The starting design is a 63-residue helical minibinder set against a DUF1203 domain-containing protein from Pseudomonadota.

Target sequence: MTYRINGLAPDPFLKFYGLSDAALAESGVIRYEVETCPGFPDRIGMKDIAPGENALLLNYEHLPVSSPYRSCHAIFVQEGADRAYDRVGVVPEVMTRRAIALRGVDERGFIVDADIAQGNEIEPLIHRLFENSAVDYIHAHHAHNAKHGCFSGLIERV

Starting binder: MDEEFEEKFEKALKMVLEFLEVNGYDDVDSEEIREEIYKLQEENPDLSPGELVEFYFSMFPFQ

Folding the sequences together gives this model.
Amino acid sequence: MTYRINGLAPDPFLKFYGLSDAALAESGVIRYEVETCPGFPDRIGMKDIAPGENALLLNYEHLPVSSPYRSCHAIFVQEGADRAYDRVGVVPEVMTRRAIALRGVDERGFIVDADIAQGNEIEPLIHRLFENSAVDYIHAHHAHNAKHGCFSGLIERV
Amino acid sequence: MDEEFEEKFEKALKMVLEFLEVNGYDDVDSEEIREEIYKLQEENPDLSPGELVEFYFSMFPFQ
């Protein structure tokens, strides 16, 4: 049982906090006041954003590698989030509520292994992927179906 | 009359179109986008407006 799960650092997003809608739009970002929970999973604190709080929608390069797997996803972050989720051996709420696709990434940035499980059952899958010595780290995705999902968080051996 | 369905659909559609516009994609087939979001919602009735937006862009990402 030796894994760590991390949300995104808040640093790239701090510049957006408190800006007008027009200023956000200049950076390709839109703000939405959340009305339902769960439904807007924050990628920084890794929890569903509470009603009455603001979600920022933005395009984020979650896999910034030189390989063909380089990719961006449209994601939500909570406006005002200032601390990334960081836990050893604990699966965050945003994952336990959803189907989660895990993608094992090697040192060269290639996706070399992948599988899907319900979020409350991903621990055995994490362990199995990390038994593959080619897997350097795991990118977790909120799975929408077998082929499509959005980046959720980073999983590393510890 | 399914007011909840229509309200969720209109919110998701608005977010998708606004996000495309602010990212420089203002020459889009809005009817095609509307049809795709409607289909996603029909097939996934429990998704929130935000989750529908994420699902749409997971199928139609932009760089």

On the binder's first helix, Met15, Phe19 and Val22 cover a largely nonpolar patch around target Ile30. On its third helix, Glu51 and Glu54 form salt bridges with target Arg98 and Arg43, while Phe55 rests on target His144. All structures and binding effects described here come from computation, not from experiments. Each round edits the reference, the best binder so far.

## Round 1: N23K

Binder Asn23, on the first helix, hydrogen-bonds to the backbone of target Gly28. N23K is predicted to destabilize the complex severely. Lysine still touches that glycine but loses the hydrogen bond, probably because a short amide suits the distance better.

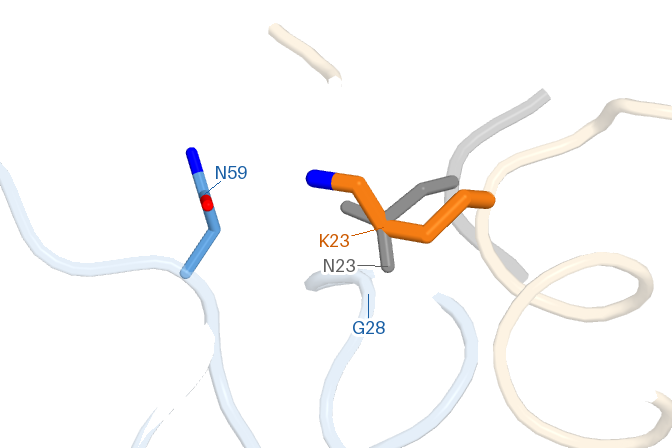
N23K beside target Gly28 and Asn59, with the old side chain gray, the new one orange and target residues blue. These views use one predicted model apiece and draw its polar contacts as dashes; the text follows the consensus of the predictions, so the two can differ.

## Round 2: K11E+F19Y+G50S

In the binder, Lys11 pairs with target Glu35, Phe19 lies among target Ile30, Leu57, Leu58, Asn59 and Ala74, and Gly50 only grazes the target. Predicted binding is reduced. Tyr19 and Ser50 gain hydrogen bonds to the backbone of target Asn59 and Gly39, respectively, while Glu11 loses the salt bridge. New hydrogen bonds need not bring a net gain, though no single edit can be blamed.

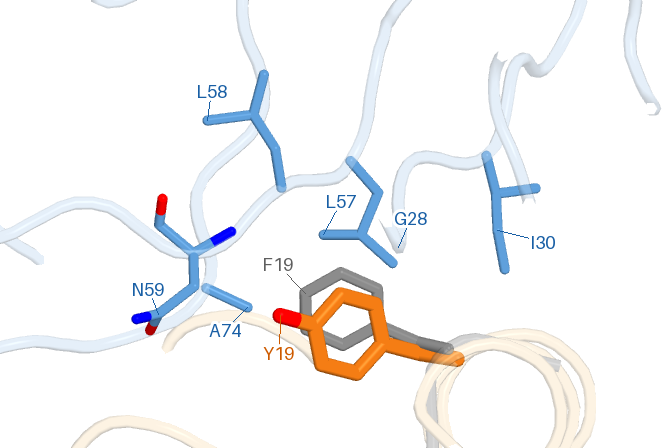
F19Y among target Ile30, Leu57, Leu58, Asn59 and Ala74.

## Round 3: G50F

Binder Gly50, early in the third helix, makes only glancing contact with target Gly39, Phe40 and Phe76. G50F is predicted to stabilize the complex and becomes the reference. The ring meets target Tyr32, Val34, Phe40 and Phe76, likely burying nonpolar surface that glycine left uncovered.

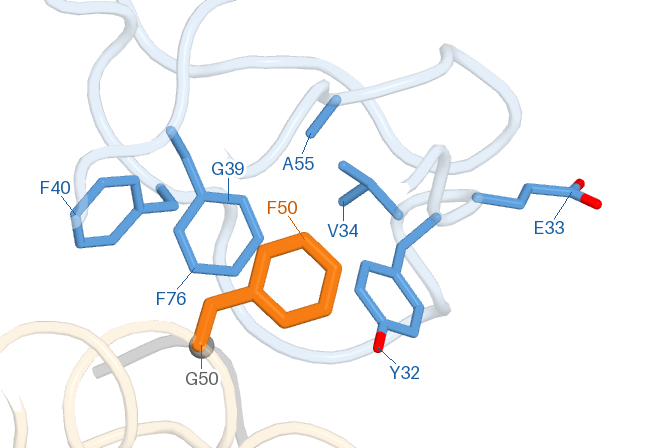
G50F with target Tyr32, Val34, Phe40 and Phe76.

## Round 4: F50P+M59V

Binder Phe50 occupies that aromatic patch, and Met59 leans on target His148. Predicted affinity is higher, so both edits carry forward. Pro50 retains target Phe40 and Phe76, Val59 retains target His148, and the binder's Lys11 salt bridge disappears. Proline may steady the start of the helix while still offering a nonpolar face, but its contribution cannot be separated from valine's.

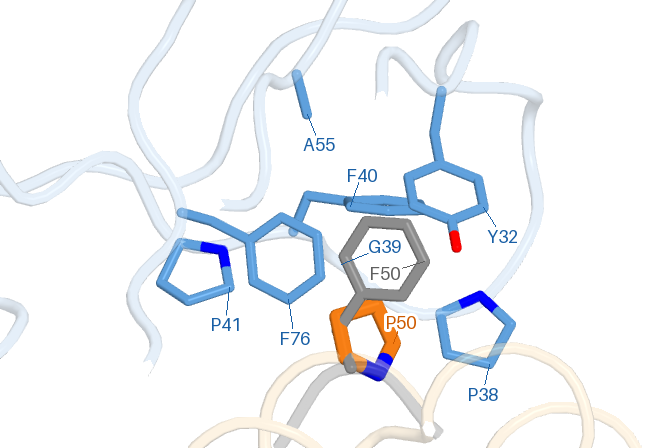
F50P with target Tyr32, Gly39, Phe40 and Phe76.

## Round 5: I37V+F55L

Binder Ile37, in the second helix, has no lasting target contact, while Phe55 lies against target His144, His148 and Cys150. The variant is a poorer predicted binder. Leu55 keeps the histidines but loses the cysteine. A flat ring may fill this site better, although Val37 could also affect the binder's own packing.

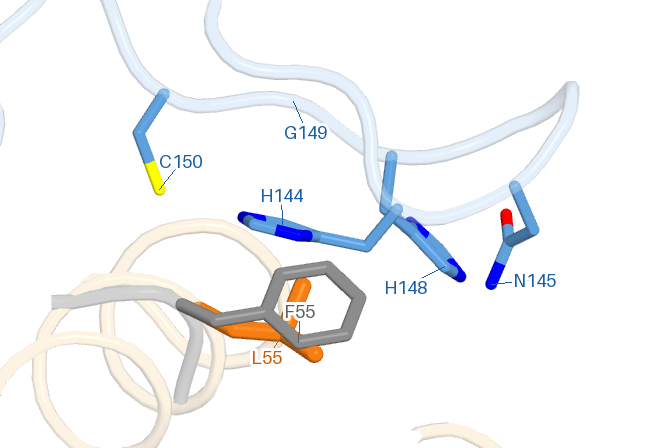
F55L near target His144, His148 and Cys150.

## Round 6: Q63L

The binder's terminal Gln63 just brushes target Cys72. Q63L is predicted to be very damaging. Leucine finds no stable partner on the target, and so small a change in contacts does not explain the drop.

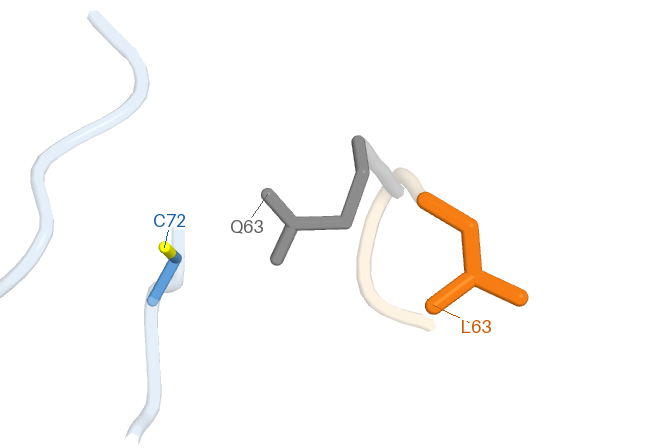
Q63L near target Cys72.

## Round 7: E51T

Binder Glu51 sits against target Pro41 and forms a salt bridge with target Arg98. With E51T, predicted affinity is much lower. Threonine scarcely reaches either residue, suggesting that the position needs glutamate's length, its charge or both.

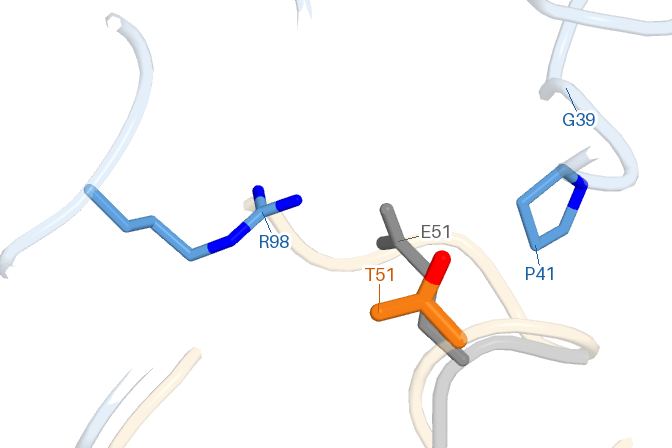
E51T with target Gly39, Pro41 and Arg98.

## Round 8: D26H

Binder Asp26 lies in a loop with no persistent target contact. Predicted binding is essentially unchanged by D26H, and the reference stays. Histidine is likewise clear of the target, which probably explains the tolerance.

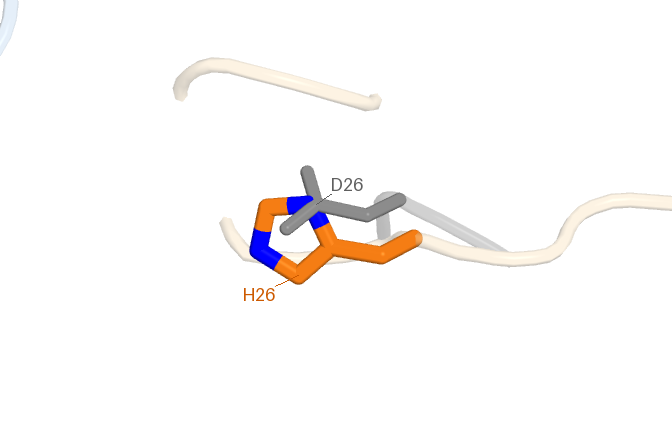
D26H, with no target residue near enough to be drawn.

## Round 9: L47T+E54K

Binder Leu47, in a loop, touches target His144. Binder Glu54 pairs with target Arg43, packs against target Ile75 and Phe76, and hydrogen-bonds to the latter's backbone. The edits are predicted to destabilize the complex greatly. No reliable placement emerges, so new contacts cannot be read. A positive lysine facing arginine is a plausible cause, though Thr47 may contribute.

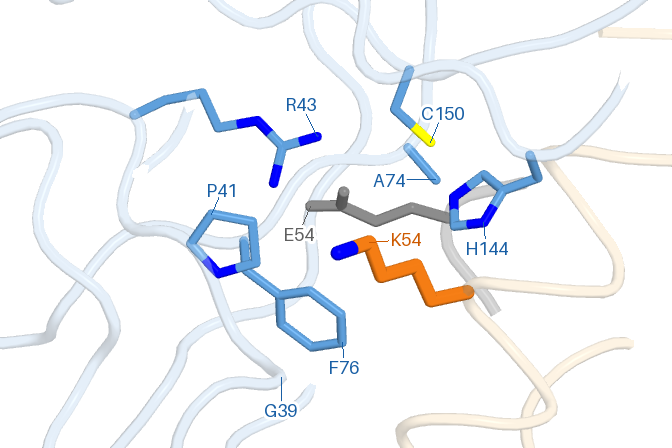
E54K near target Arg43, Ala74 and Phe76.

## Round 10: E54W+F55M

These edits replace binder Glu54, the partner of target Arg43, and Phe55, which covers target His144, His148 and Cys150. The result is a far poorer predicted binder, whose position on the target is uncertain. Tryptophan cannot form the salt bridge and methionine has no ring; either loss could matter.

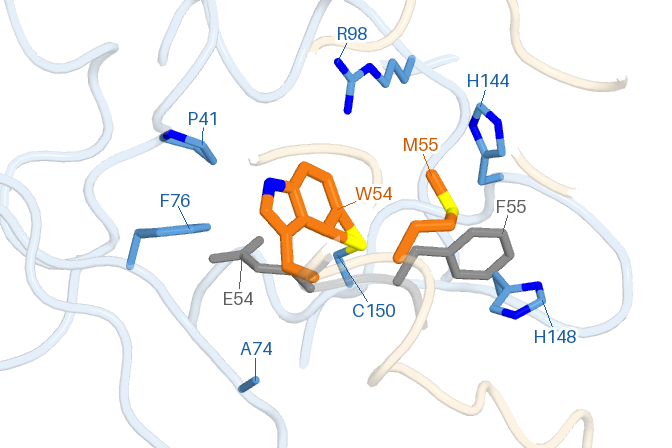
E54W+F55M near target Phe76, His144, His148 and Cys150.

## Round 11: P50E+P61I

Binder Pro50 rests on target Phe40 and Phe76, and Pro61, in the tail, skims target Cys72. Predicted binding is sharply reduced. The binder shifts, with Ile61 reaching a patch that includes target Ala101, His141 and His148, while Glu50 stays against the phenylalanines. Charge on that nonpolar surface may be costly, as may freeing the tail from proline's constraint.

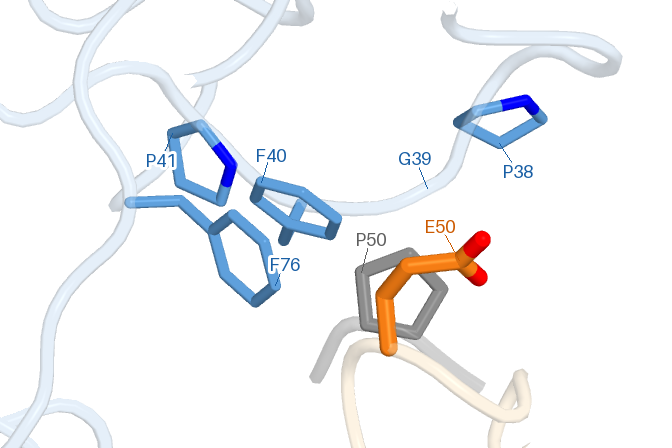
P50E with target Gly39, Phe40 and Phe76.

## Round 12: P49Y+E51V+E54I

Binder Pro49 touches target Pro38, while Glu51 and Glu54 pair with target Arg98 and Arg43. This combination is predicted to be highly damaging, and it yields no dependable binding arrangement. Removing both acids is a likely reason, although the effect of Tyr49 is unknown.

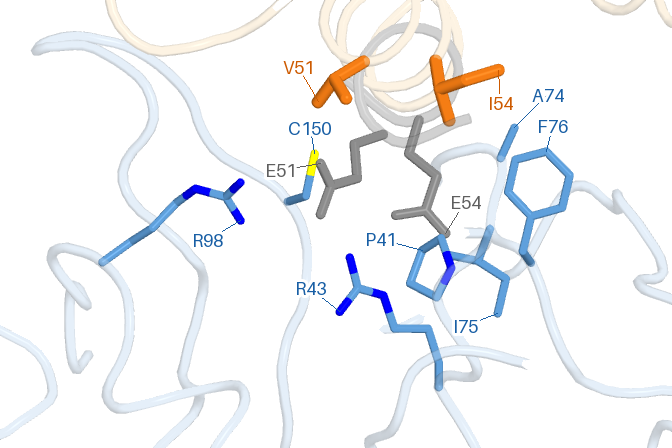
E51V+E54I near target Arg43, Phe76 and Arg98, with the variant overlaid on the reference's pose.

## Round 13: E18R

Binder Glu18, on the first helix, hydrogen-bonds to target Tyr32. E18R lowers predicted affinity. Arginine lies along target Ile30 instead, and that packing apparently fails to replace a carboxylate accepting a hydrogen bond from tyrosine.

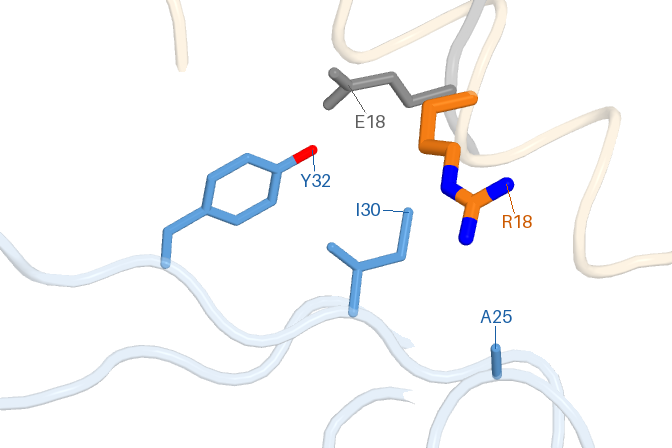
E18R with target Ala25, Ile30 and Tyr32.

## Round 14: M15I+E18L+E54I

Binder Met15 touches target Tyr32 and Phe40, Glu18 bonds to the same tyrosine, and Glu54 pairs with target Arg43. Predicted binding is greatly reduced. Ile15 keeps only the tyrosine, Leu18 meets target Ile30, and Ile54 nestles against target Ala74, Ile75, Phe76 and Cys150. Nonpolar packing seems a poor substitute for the lost polar bonds, though the edits are not separated.

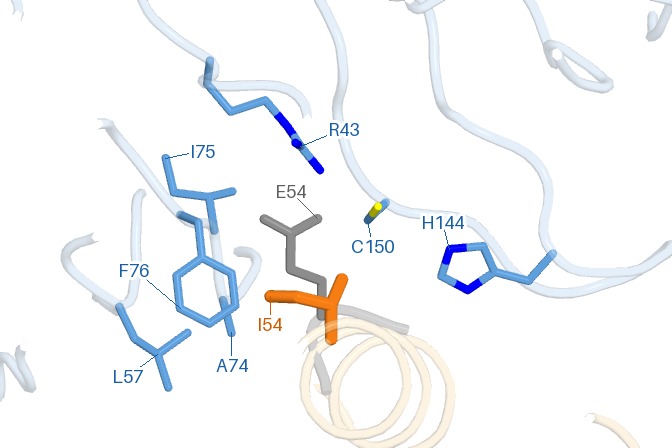
E54I with target Arg43, Ala74, Ile75, Phe76 and Cys150.

## Round 15: M1G+K11R+P49A

Binder Met1 and Lys11 have no sustained target contact in the reference, while Pro49 touches target Pro38. The set is predicted to be advantageous and becomes the new reference. None of the new residues holds the target, but binder Ser48 and Pro50 now pack against target Gly39. Those contacts also appear in rounds 5 and 13, so they do not account for the gain.

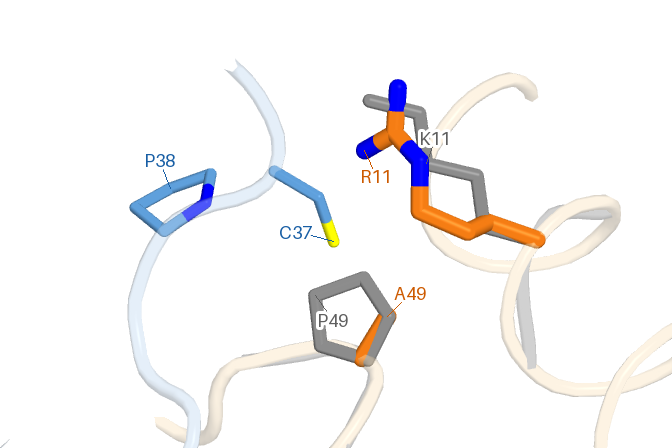
K11R+P49A, with target Cys37 and Pro38.

## Round 16: E54Q

Binder Glu54 still engages target Arg43, Ile75 and Phe76. With E54Q, predicted affinity is far lower. Glutamine hydrogen-bonds to the arginine but loses the salt bridge and the bond to the backbone of target Phe76. Because the two side chains are nearly the same size, this points to the carboxylate itself, consistent with every other replacement here.

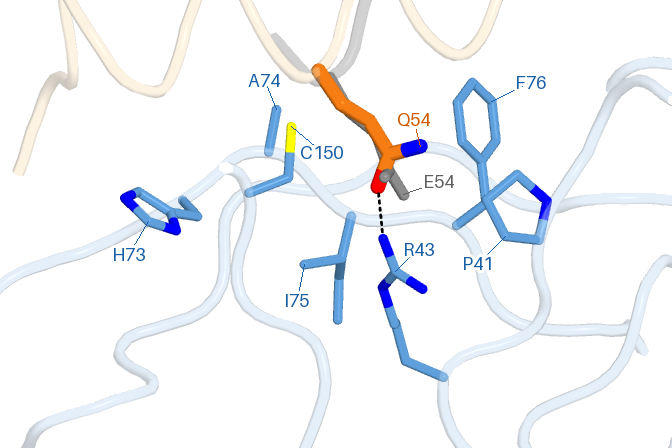
E54Q with target Arg43, Ile75, Phe76 and Cys150.

## Round 17: M15F

Binder Met15 lies against target Tyr32 and Phe40. M15F gives a much poorer predicted binder. Phenylalanine keeps both partners, but binder Val53 loses target Leu57 and Phe76, and binder Asp46 loses a salt bridge with target Arg98. The rigid ring may disturb a fit that flexible methionine allows.

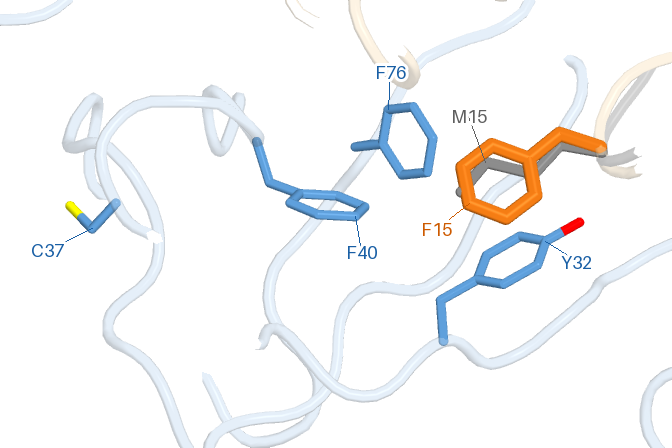
M15F with target Tyr32, Phe40 and Phe76.

## Round 18: F19Y+V22L+F55E

Binder Phe19 fills the patch around target Leu57, Val22 touches target Ala25, Gly28 and Ile30, and Phe55 covers target His144, His148, Gly149 and Cys150. The edits are predicted to destabilize the complex strongly, and the reference stands. Tyr19 bonds to the backbone of target Asn59, Leu22 adds target Val29, and Glu55 bonds to target His144 and nearby backbone. Burying polar groups may cost more than these bonds repay, but the cause is not isolated.

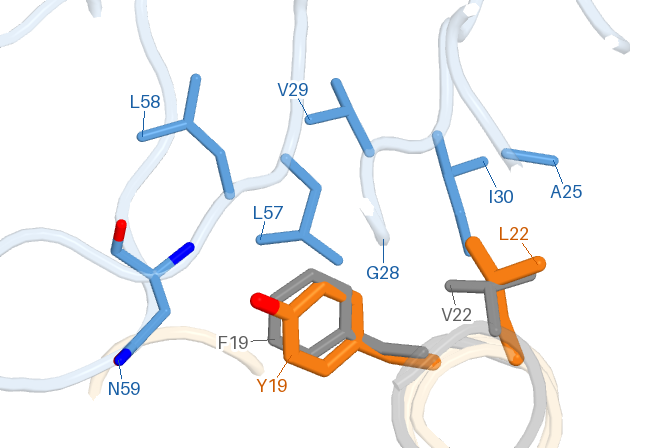
F19Y+V22L with target Ala25, Val29, Ile30, Leu57 and Asn59.

## The resulting design

The best design comes from round 15 and differs from the start by M1G+K11R+P49A+G50P+M59V. It is a far better predicted binder, with a confidently modelled interface.

Final binder: GDEEFEEKFERALKMVLEFLEVNGYDDVDSEEIREEIYKLQEENPDLSAPELVEFYFSVFPFQ

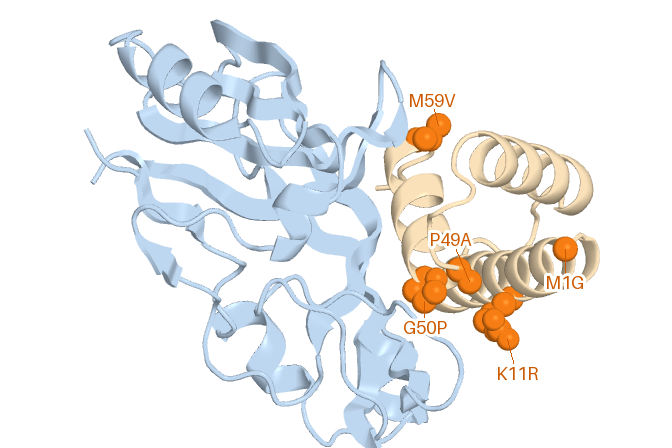
The final complex, with the target pale blue, the binder pale orange and side chains that differ from the start as orange spheres.

## What this target wants

The predictions favor glutamates at binder positions 51 and 54, facing target Arg98 and Arg43; at 54, even glutamine falls far short. They also favor binder Asn23 against the backbone of target Gly28, and binder Glu18 as an acceptor for target Tyr32.

Among the nonpolar contacts, they favor proline or phenylalanine at binder position 50 over target Phe40 and Phe76, and flexible methionine at 15. Phenylalanine appears preferable at binder position 19, beside target Ile30 and Leu57, and at 55, against target His144 and His148, although both were only edited in combinations.

The changes to avoid, on these predictions, are neutralizing or reversing the interface acids, putting a ring at binder position 15, and placing leucine at 63, whose cost is unexplained. Extra hydrogen bonds or packing offer no assured gain when they displace an interaction that already fits.